User: The target is a DUF5615 domain-containing protein from Lacipirellulaceae.

Target sequence: MKILLDENVTHDLRHEITGHDCETVAYRGWRGIKNGELLQFAAAEGFDALVTNDTNLPYQQSQRNLPIAVIVLKAPSNDFEDIRPLVPKLLAAPDDLPKCRVTVVA

Starting minibinder: GKKKKKKKKKKKEEEEYLKKKFKIKKKMLLHIAKQLQKTASGKDKEKIKAIEELAKALSPNMSIEELKKAIELLKKLIKLLQKIIRKEYKQ

In silico complex, binder last:
């Protein structure tokens, strides 16, 4: 999969996501974009999924209109050490993730 | 004839796809440039400004051939902006 990490997800996490092409919002120069436009940019650039820690995203976006898969990381904090343990669960997710759906990893 | 009109309908669909692609790429370029102006050095600021001006000069009312060329130009300009980002990014 080609995975985009949202701007509030720690940059260091991209090194833990092995077996996938992983890029950050910051690396693409997409900081400060609202979630709707961010998803449109990601789809246009061939990303399969957005990984975010924004637990409000499901309430902000219609799942019917999602252009790519969205994975929400639910961790105690945004610290790398709190997010890193979720990586095995993220990598164990099936390659056939429902397109245009929100999946929560906790 | 009728086969030619069916090809014109496909050409119209291609035009709409390219217009959408153009609009997204232009929005992407202008957003990246705006973010870089906040952090870039004086030398890079002049380069970013020149790139912004080139992108802003591109009209959305273009033929299919012009749209293809404009999209390729926007891709190249985005790469130039992203090279500036890479200098600030520890990778």
């Amino acid at each position: 999969m080609k995975i985009l990490l949202d701007e509030n997800v720690t940059h260091d996490l991209r090194h833990e996501i092995t077996g996938h092409d992983c890029e950050t919002v910051a690396y693409r120069g997409w900081r400060g974009i609202k979630n709707g436009e961010l998803l449109q940019f990601a789809a246009a650039e061939g990303f399969d999924a957005l990984v975010t820690n924004d637990t409000n995203l499901p309430y902000q976006q219609s799942q019917r209109n999602l252009p790519i898969a969205v994975i929400v990381l639910k961790a105690p904090s945004n610290d790398f050490e709190d997010i890193r343990p979720l990586v095995p669960k993220l990598l164990a997710a099936p390659d056939d993730l429902p397109k245009c759906r929100v999946t929560v990893v906790a | 004839g009728k086969k030619k009109k069916k090809k014109k309908k496909k050409k119209k669909e291609e035009e709409e796809y390219l217009k959408k692609k153009f609009k997204i790429k232009k929005k992407m370029l202008l957003h990246i440039a705006k973010q870089l102006q906040k952090t870039a050095s004086g030398k890079d600021k002049e380069k970013i400004k020149a790139i912004e001006e080139l992108a802003k000069a591109l009209s959305p009312n273009m033929s299919i051939e012009e749209l293809k060329k404009a999209i390729e130009l926007l891709k190249k300009l985005i790469k130039l902006l992203q090279k500036i980002i890479r200098k600030e990014y520890k990778q």

All structures and binding effects here are computed predictions, not measurements.

The first mutant changes M to F at position 28 and Q to E at 35, in helix 1, and Y to W at 89, in a loop. M28 rests against target W30, F41 and E45, Q35 grazes target G29 and R31, and Y89 leans on target Y27. Does this loosen the binder's predicted hold?

Advisor: Yes, the predicted hold is greatly reduced, so the starting design remains the template. No reliable binding arrangement emerges, leaving no contacts to show which mutation is responsible.

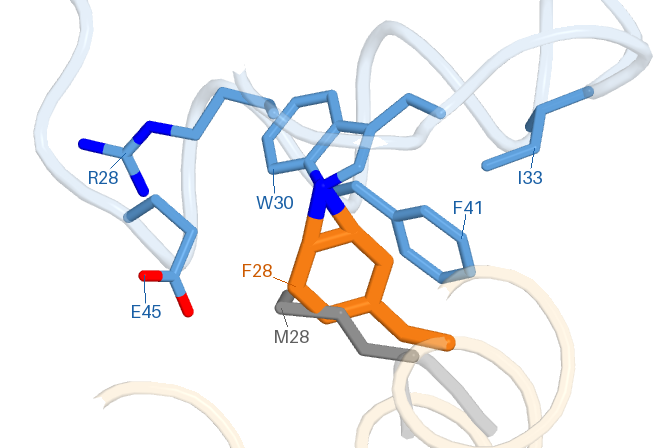
M to F at position 28, with the old side chain gray, the new one orange, and target W30, F41 and E45 blue. Each close-up shows one of several predicted models, with close polar atoms joined by dashes; only those that persist from model to model count as bonds in the text.

User: Next are H to R at position 31 in helix 1, and K to R at 79 and I to V at 85 in helix 3. H31 touches target W30 and I33 and hydrogen-bonds to target R31's backbone. K79 has no lasting contact, and I85 meets target Y27. Does modelled binding improve?

Advisor: Yes, predicted binding improves, and this becomes the template. Binder R31 lies against target I33 and F41 and forms a salt bridge with E37. V85 meets target G29, R79 stays unengaged, and binder K27 and Q35 gain packing on target E37 and R31, respectively. Arginine plausibly helps by combining a long nonpolar stem with a positive tip, though its effect is not isolated.

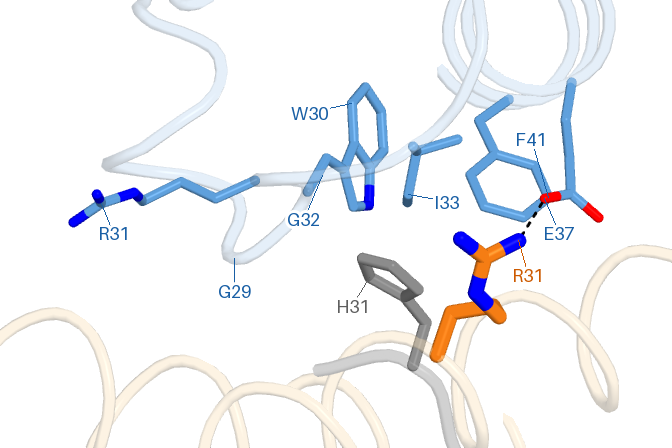
H to R at position 31, near target I33, E37 and F41.

User: Characterise Q to D at position 35, V to L at 85 and R to L at 86. Q35 contacts target R31, V85 contacts target G29, and R86 packs against and hydrogen-bonds to target Y27.

Advisor: Predicted binding is impaired, and the template stays. D35 only brushes target G29 and R31, L85 skims target A26 through G29, and L86 touches target Y27 without a hydrogen bond. Looser packing at 35 and 85 may explain the decline.

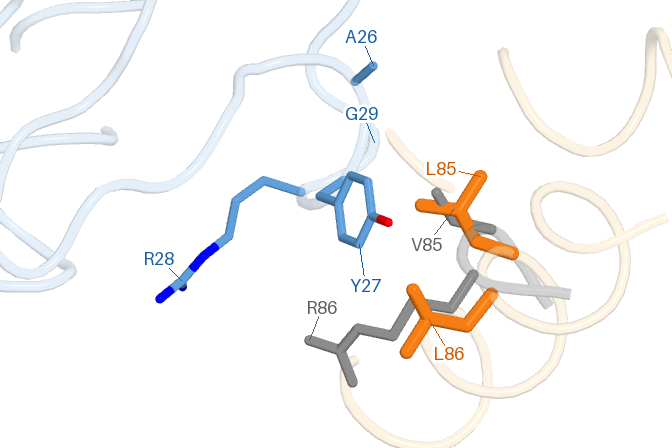
V to L at position 85 and R to L at 86, beside target A26 through G29.

User: Is I to T at position 32 with R to K at 86 beneficial, detrimental or neutral? I32, in helix 1, covers target G29 and W30, while R86 bonds to target Y27.

Advisor: Detrimental in the prediction, so neither is kept. T32 hydrogen-bonds to target W30, and K86 retains only packing on target Y27. A small polar group probably makes a poor substitute for isoleucine's nonpolar surface, although lysine may contribute.

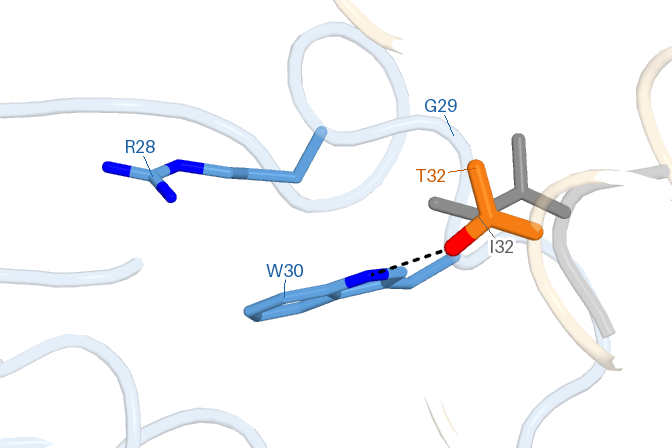
I to T at position 32, near target G29 and W30.

User: Rank K to L at position 27, Q to I at 35 and R to Q at 86 against the template. K27, in helix 1, touches target F41 and salt-bridges to E37. Q35 meets target R31, and R86 bonds to target Y27.

Advisor: They look equivalent in predicted binding, so the template stands. L27, I35 and Q86 rest on target F41, I33 and Y27, respectively. Either the lost salt bridge and hydrogen bond matter little, or nonpolar packing compensates.

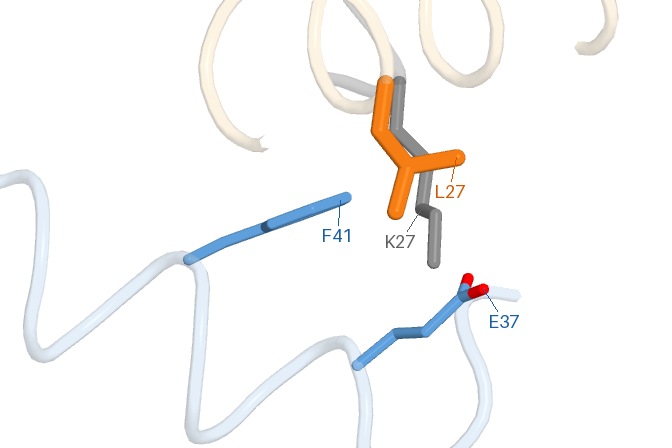
K to L at position 27, beside target E37 and F41.

User: Do I to V at position 24, Q to K at 82 and V to L at 85 weaken the expected hold? I24, in helix 1, touches target Q40, F41 and A44. Q82, in helix 3, hydrogen-bonds to target R28's backbone, and V85 meets target G29.

Advisor: Yes, the modelled hold is much weaker, and the mutant is dropped. V24 reaches only target F41, K82 puts positive charge near target R28, and L85 contacts target R28 and G29. Repulsion, the lost backbone bond and reduced packing at 24 could all contribute.

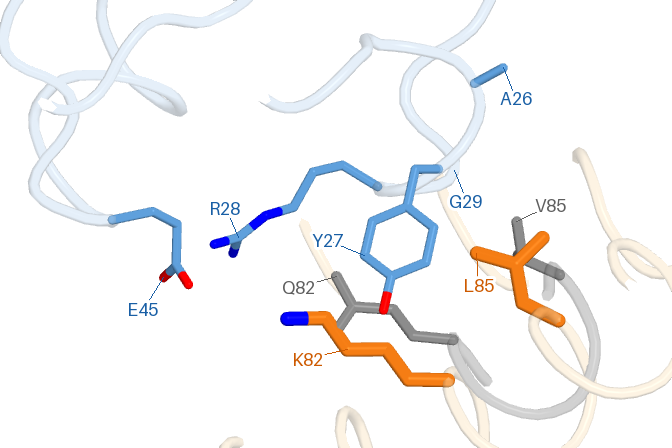
V to L at position 85 and Q to K at 82, near target R28 and G29.

User: Does computed binding improve with I to L at position 24, M to G at 28 and R to Y at 31? All three template residues touch target F41, with M28 also covering target W30 and binder R31 pairing with target E37.

Advisor: No, predicted binding is far worse, and the template stays. The mutant has no dependable placement. Glycine removes the side chain and can destabilise a helix, while tyrosine cannot form a salt bridge, so either could be costly.

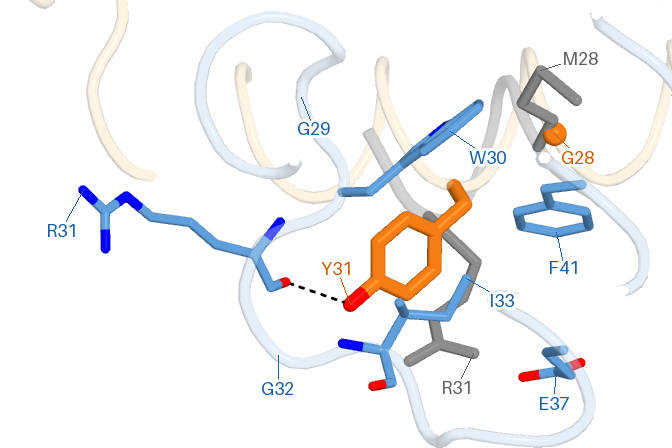
R to Y at position 31 and M to G at 28, with target W30, E37 and F41.

User: Characterise K to I at position 27, R to L at 31 and Q to E at 82. Binder K27 and R31 salt-bridge to target E37, and Q82 bonds to target R28's backbone.

Advisor: Computed binding is severely impaired, so nothing carries forward. I27 and L31 still touch target F41, and L31 also target I33, but neither pairs with target E37. E82 salt-bridges to target R28 yet approaches the like-charged E45, and binder I32 loses target G29. Leaving target E37 without these partners may compound the repulsion.

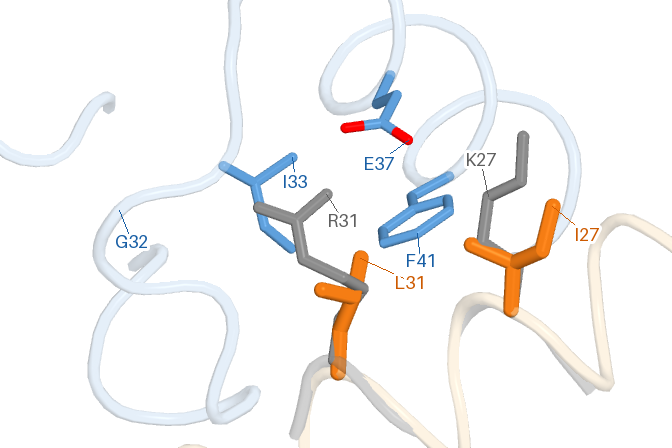
R to L at position 31 and K to I at 27, near target I33, E37 and F41.

User: Choose beneficial, detrimental or neutral for R to Q at position 86 with Y to R at 89. R86 bonds to target Y27. In this template, Y89 touches target H11, A26 and Y27, hydrogen-bonding to H11.

Advisor: Neutral, by prediction, and the template is unchanged. Q86 preserves the packing and hydrogen bond with target Y27, R89 touches only target A26, and binder Q82 gains packing on target R28. The tyrosine's contacts therefore seem replaceable.

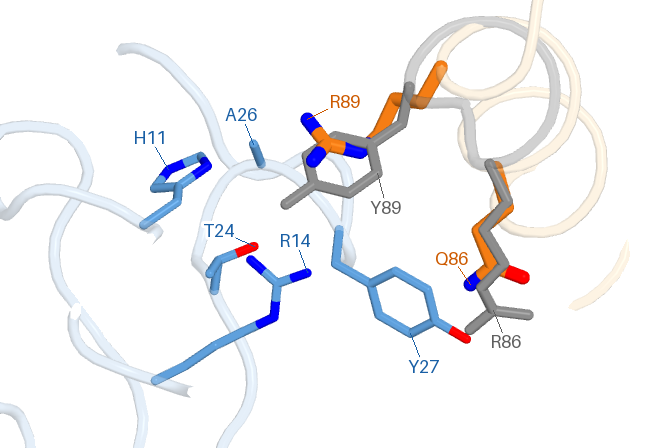
Y to R at position 89 and R to Q at 86, with target H11, A26 and Y27.

User: Rank Q to K at position 35, Q to F at 82 and V to I at 85 against the template. The existing residues contact target R31, R28 and G29, respectively.

Advisor: The template is predicted to bind far more strongly and is retained. The mutant finds no convincing position. Since the starting design accommodates I85, suspicion falls more on K35's charge near target R31 or the inability of F82's side chain to hydrogen-bond.

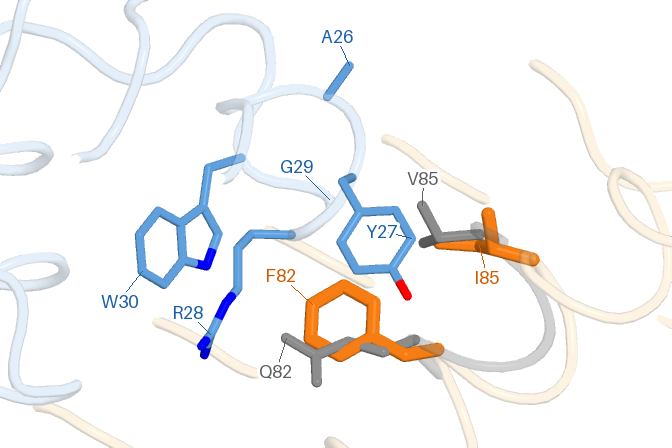
Q to F at position 82 and V to I at 85, overlaid on the template's pose near target R28 and G29.

User: Do K to Q at position 27 and M to A at 28 reduce the predicted hold? K27 contacts target E37 and F41, and M28 contacts target W30, F41 and E45.

Advisor: Yes, the expected hold falls sharply, and both are discarded. No trustworthy complex emerges. An earlier mutant tolerates losing K27, so the likelier cause is alanine being too short to cover the target's aromatic rings.

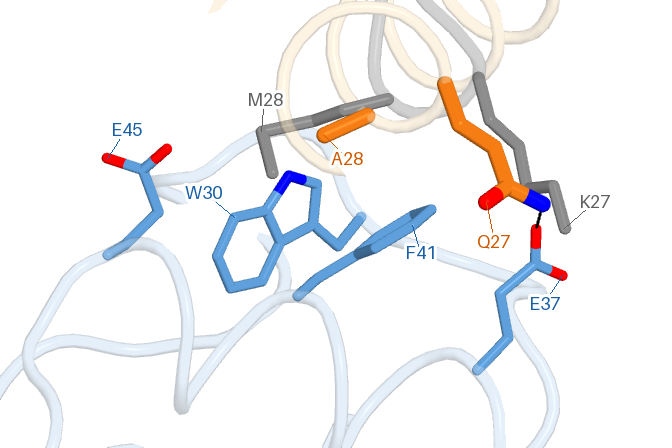
M to A at position 28 and K to Q at 27, with target W30, E37 and F41.

User: Does modelled binding improve with K to E at position 25, M to E at 28 and I to F at 32? K25, in helix 1, salt-bridges to target E45, while M28 and I32 share target W30.

Advisor: No, it is predicted to be far worse, and the template stays. The contacts are unresolved, but the glutamates could repel target E45, and E28 would bring charge onto an aromatic surface.

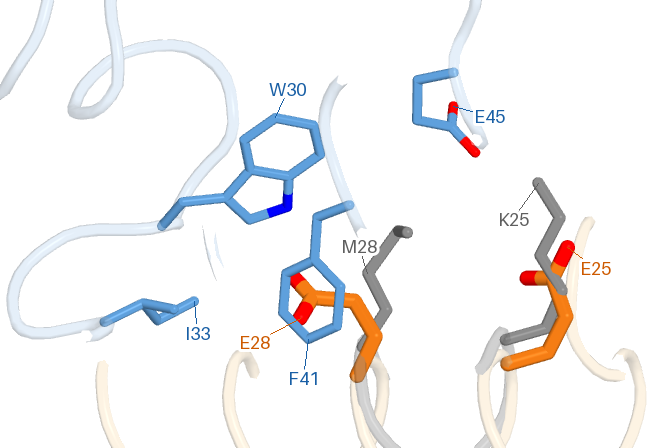
M to E at position 28 and K to E at 25, overlaid on the template's pose near target W30, F41 and E45.

User: Characterise K to Y at position 25, M to Y at 28 and I to Y at 32, replacing those same partners of target E45 and W30.

Advisor: Predicted binding is heavily impaired, so none is kept. Without a settled arrangement the cause is uncertain, though rigid rings at 28 and 32 might crowd target W30.

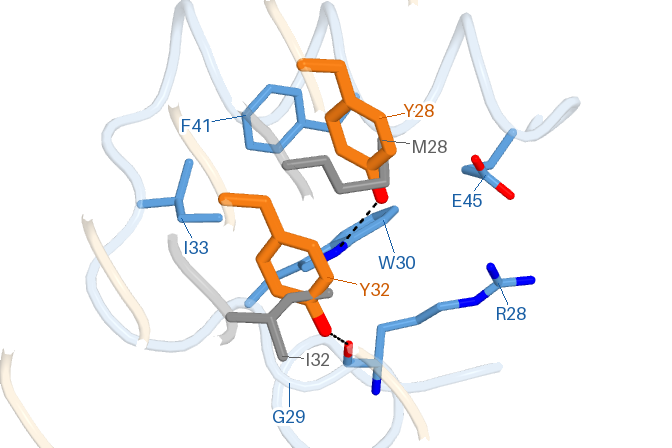
M to Y at position 28 and I to Y at 32, near target G29, W30 and F41.

User: Is I to D at position 24, M to V at 28 and V to S at 85 beneficial, detrimental or neutral? I24 and M28 share target F41, and V85 meets target G29.

Advisor: Strongly detrimental as modelled, leaving the template in place. No clear placement emerges, but each mutation removes nonpolar surface, which probably undermines packing.

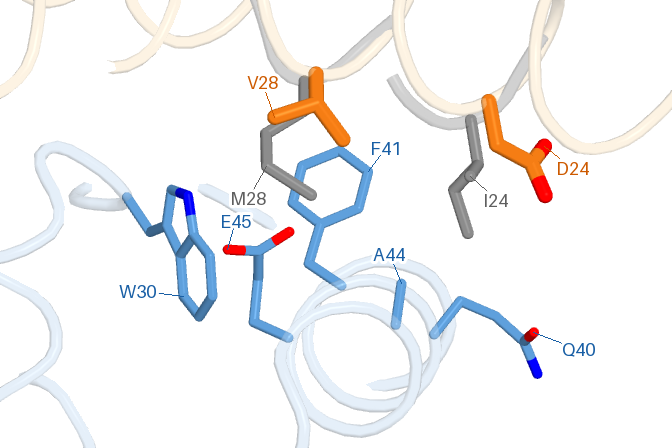
M to V at position 28 and I to D at 24, overlaid on the template's pose near target W30, F41 and A44.

User: Rank K to Y at position 25 with Q to N at 35 against the template. K25 pairs with target E45, and Q35 leans on target R31.

Advisor: The mutant is predicted to bind more strongly and becomes the template. Y25 lies against target A44 and E45, hydrogen-bonding to E45 and the A44 backbone. N35 hydrogen-bonds to the backbone of target G29 and R31. Either the broad ring or the shorter amide could supply the gain. This also suggests that the triple-tyrosine mutant suffers from position 28 or 32.

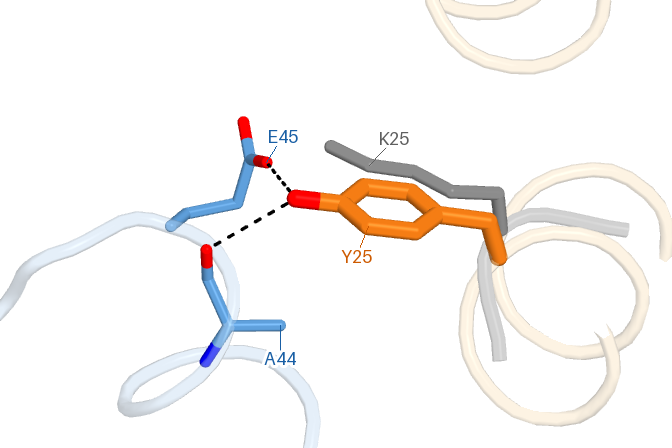
K to Y at position 25, beside target A44 and E45.

User: Do K to L at position 27, R to H at 86 and K to P at loop position 90 reduce the expected hold? K27 touches target F41 and pairs with E37, R86 now simply rests on target Y27, and K90 has no persistent contact.

Advisor: No, the predicted hold becomes firmer, and all three are kept. L27 packs against target E37 and F41, H86 touches target Y27 and hydrogen-bonds to its backbone, and P90 grazes it. Binder Y89 trades its bond to target H11 and packing on Y27 for both kinds of contact with target R31, while binder Q91 bonds to target C22's backbone. Since L27 also appears in a neutral mutant, the rearranged tail may explain the gain.

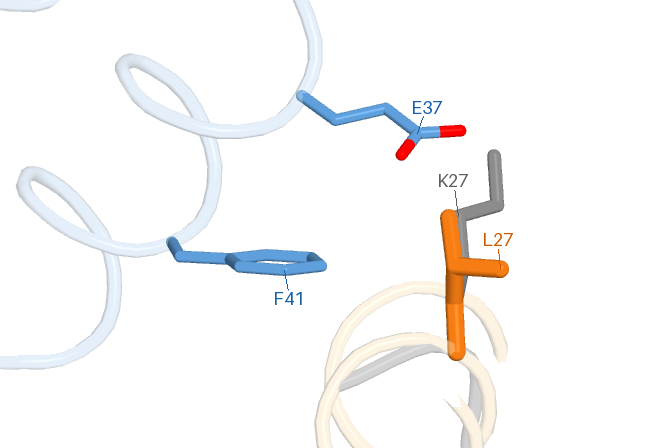
K to L at position 27, with target E37 and F41.

User: Which design is best overall?

Advisor: This latest template, which is predicted to bind far better than the start. It carries Y25, L27, R31, N35, R79, V85, H86 and P90.

Final sequence: GKKKKKKKKKKKEEEEYLKKKFKIYKLMLLRIAKNLQKTASGKDKEKIKAIEELAKALSPNMSIEELKKAIELLKKLIRLLQKIVHKEYPQ

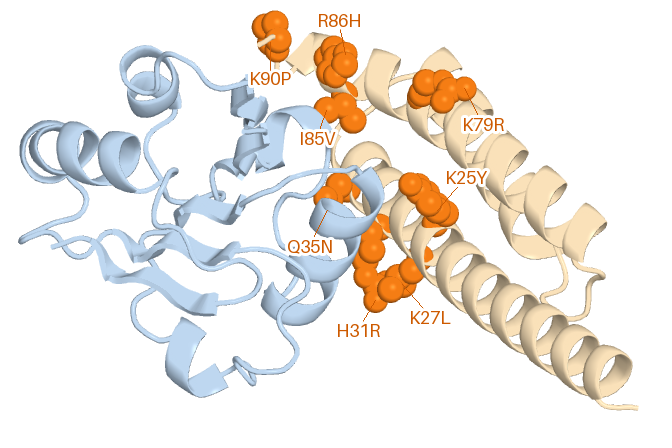
The final complex, with the target pale blue, the binder pale orange and side chains differing from the start as orange spheres.

User: What does this target want from a binder?

Advisor: The predictions favor nonpolar side chains over target W30 and F41, supplied by binder I24, L27, M28 and I32. Flexible methionine at 28 seems especially important: every mutant replacing it fares far worse, although none changes it alone. Around this core, they favor arginine at 31 to pair with target E37, and side chains that hydrogen-bond to the target's backbone, namely binder Y25, N35, Q82 and H86. Compact valine at 85 appears to suit target G29, while binder positions 27, 35, 86 and 89 allow some variety.

The predictions argue against shrinking the core or adding polar groups or rings at 28 and 32, leaving target E37 without a positive partner, and placing like charges beside target R28 or E45.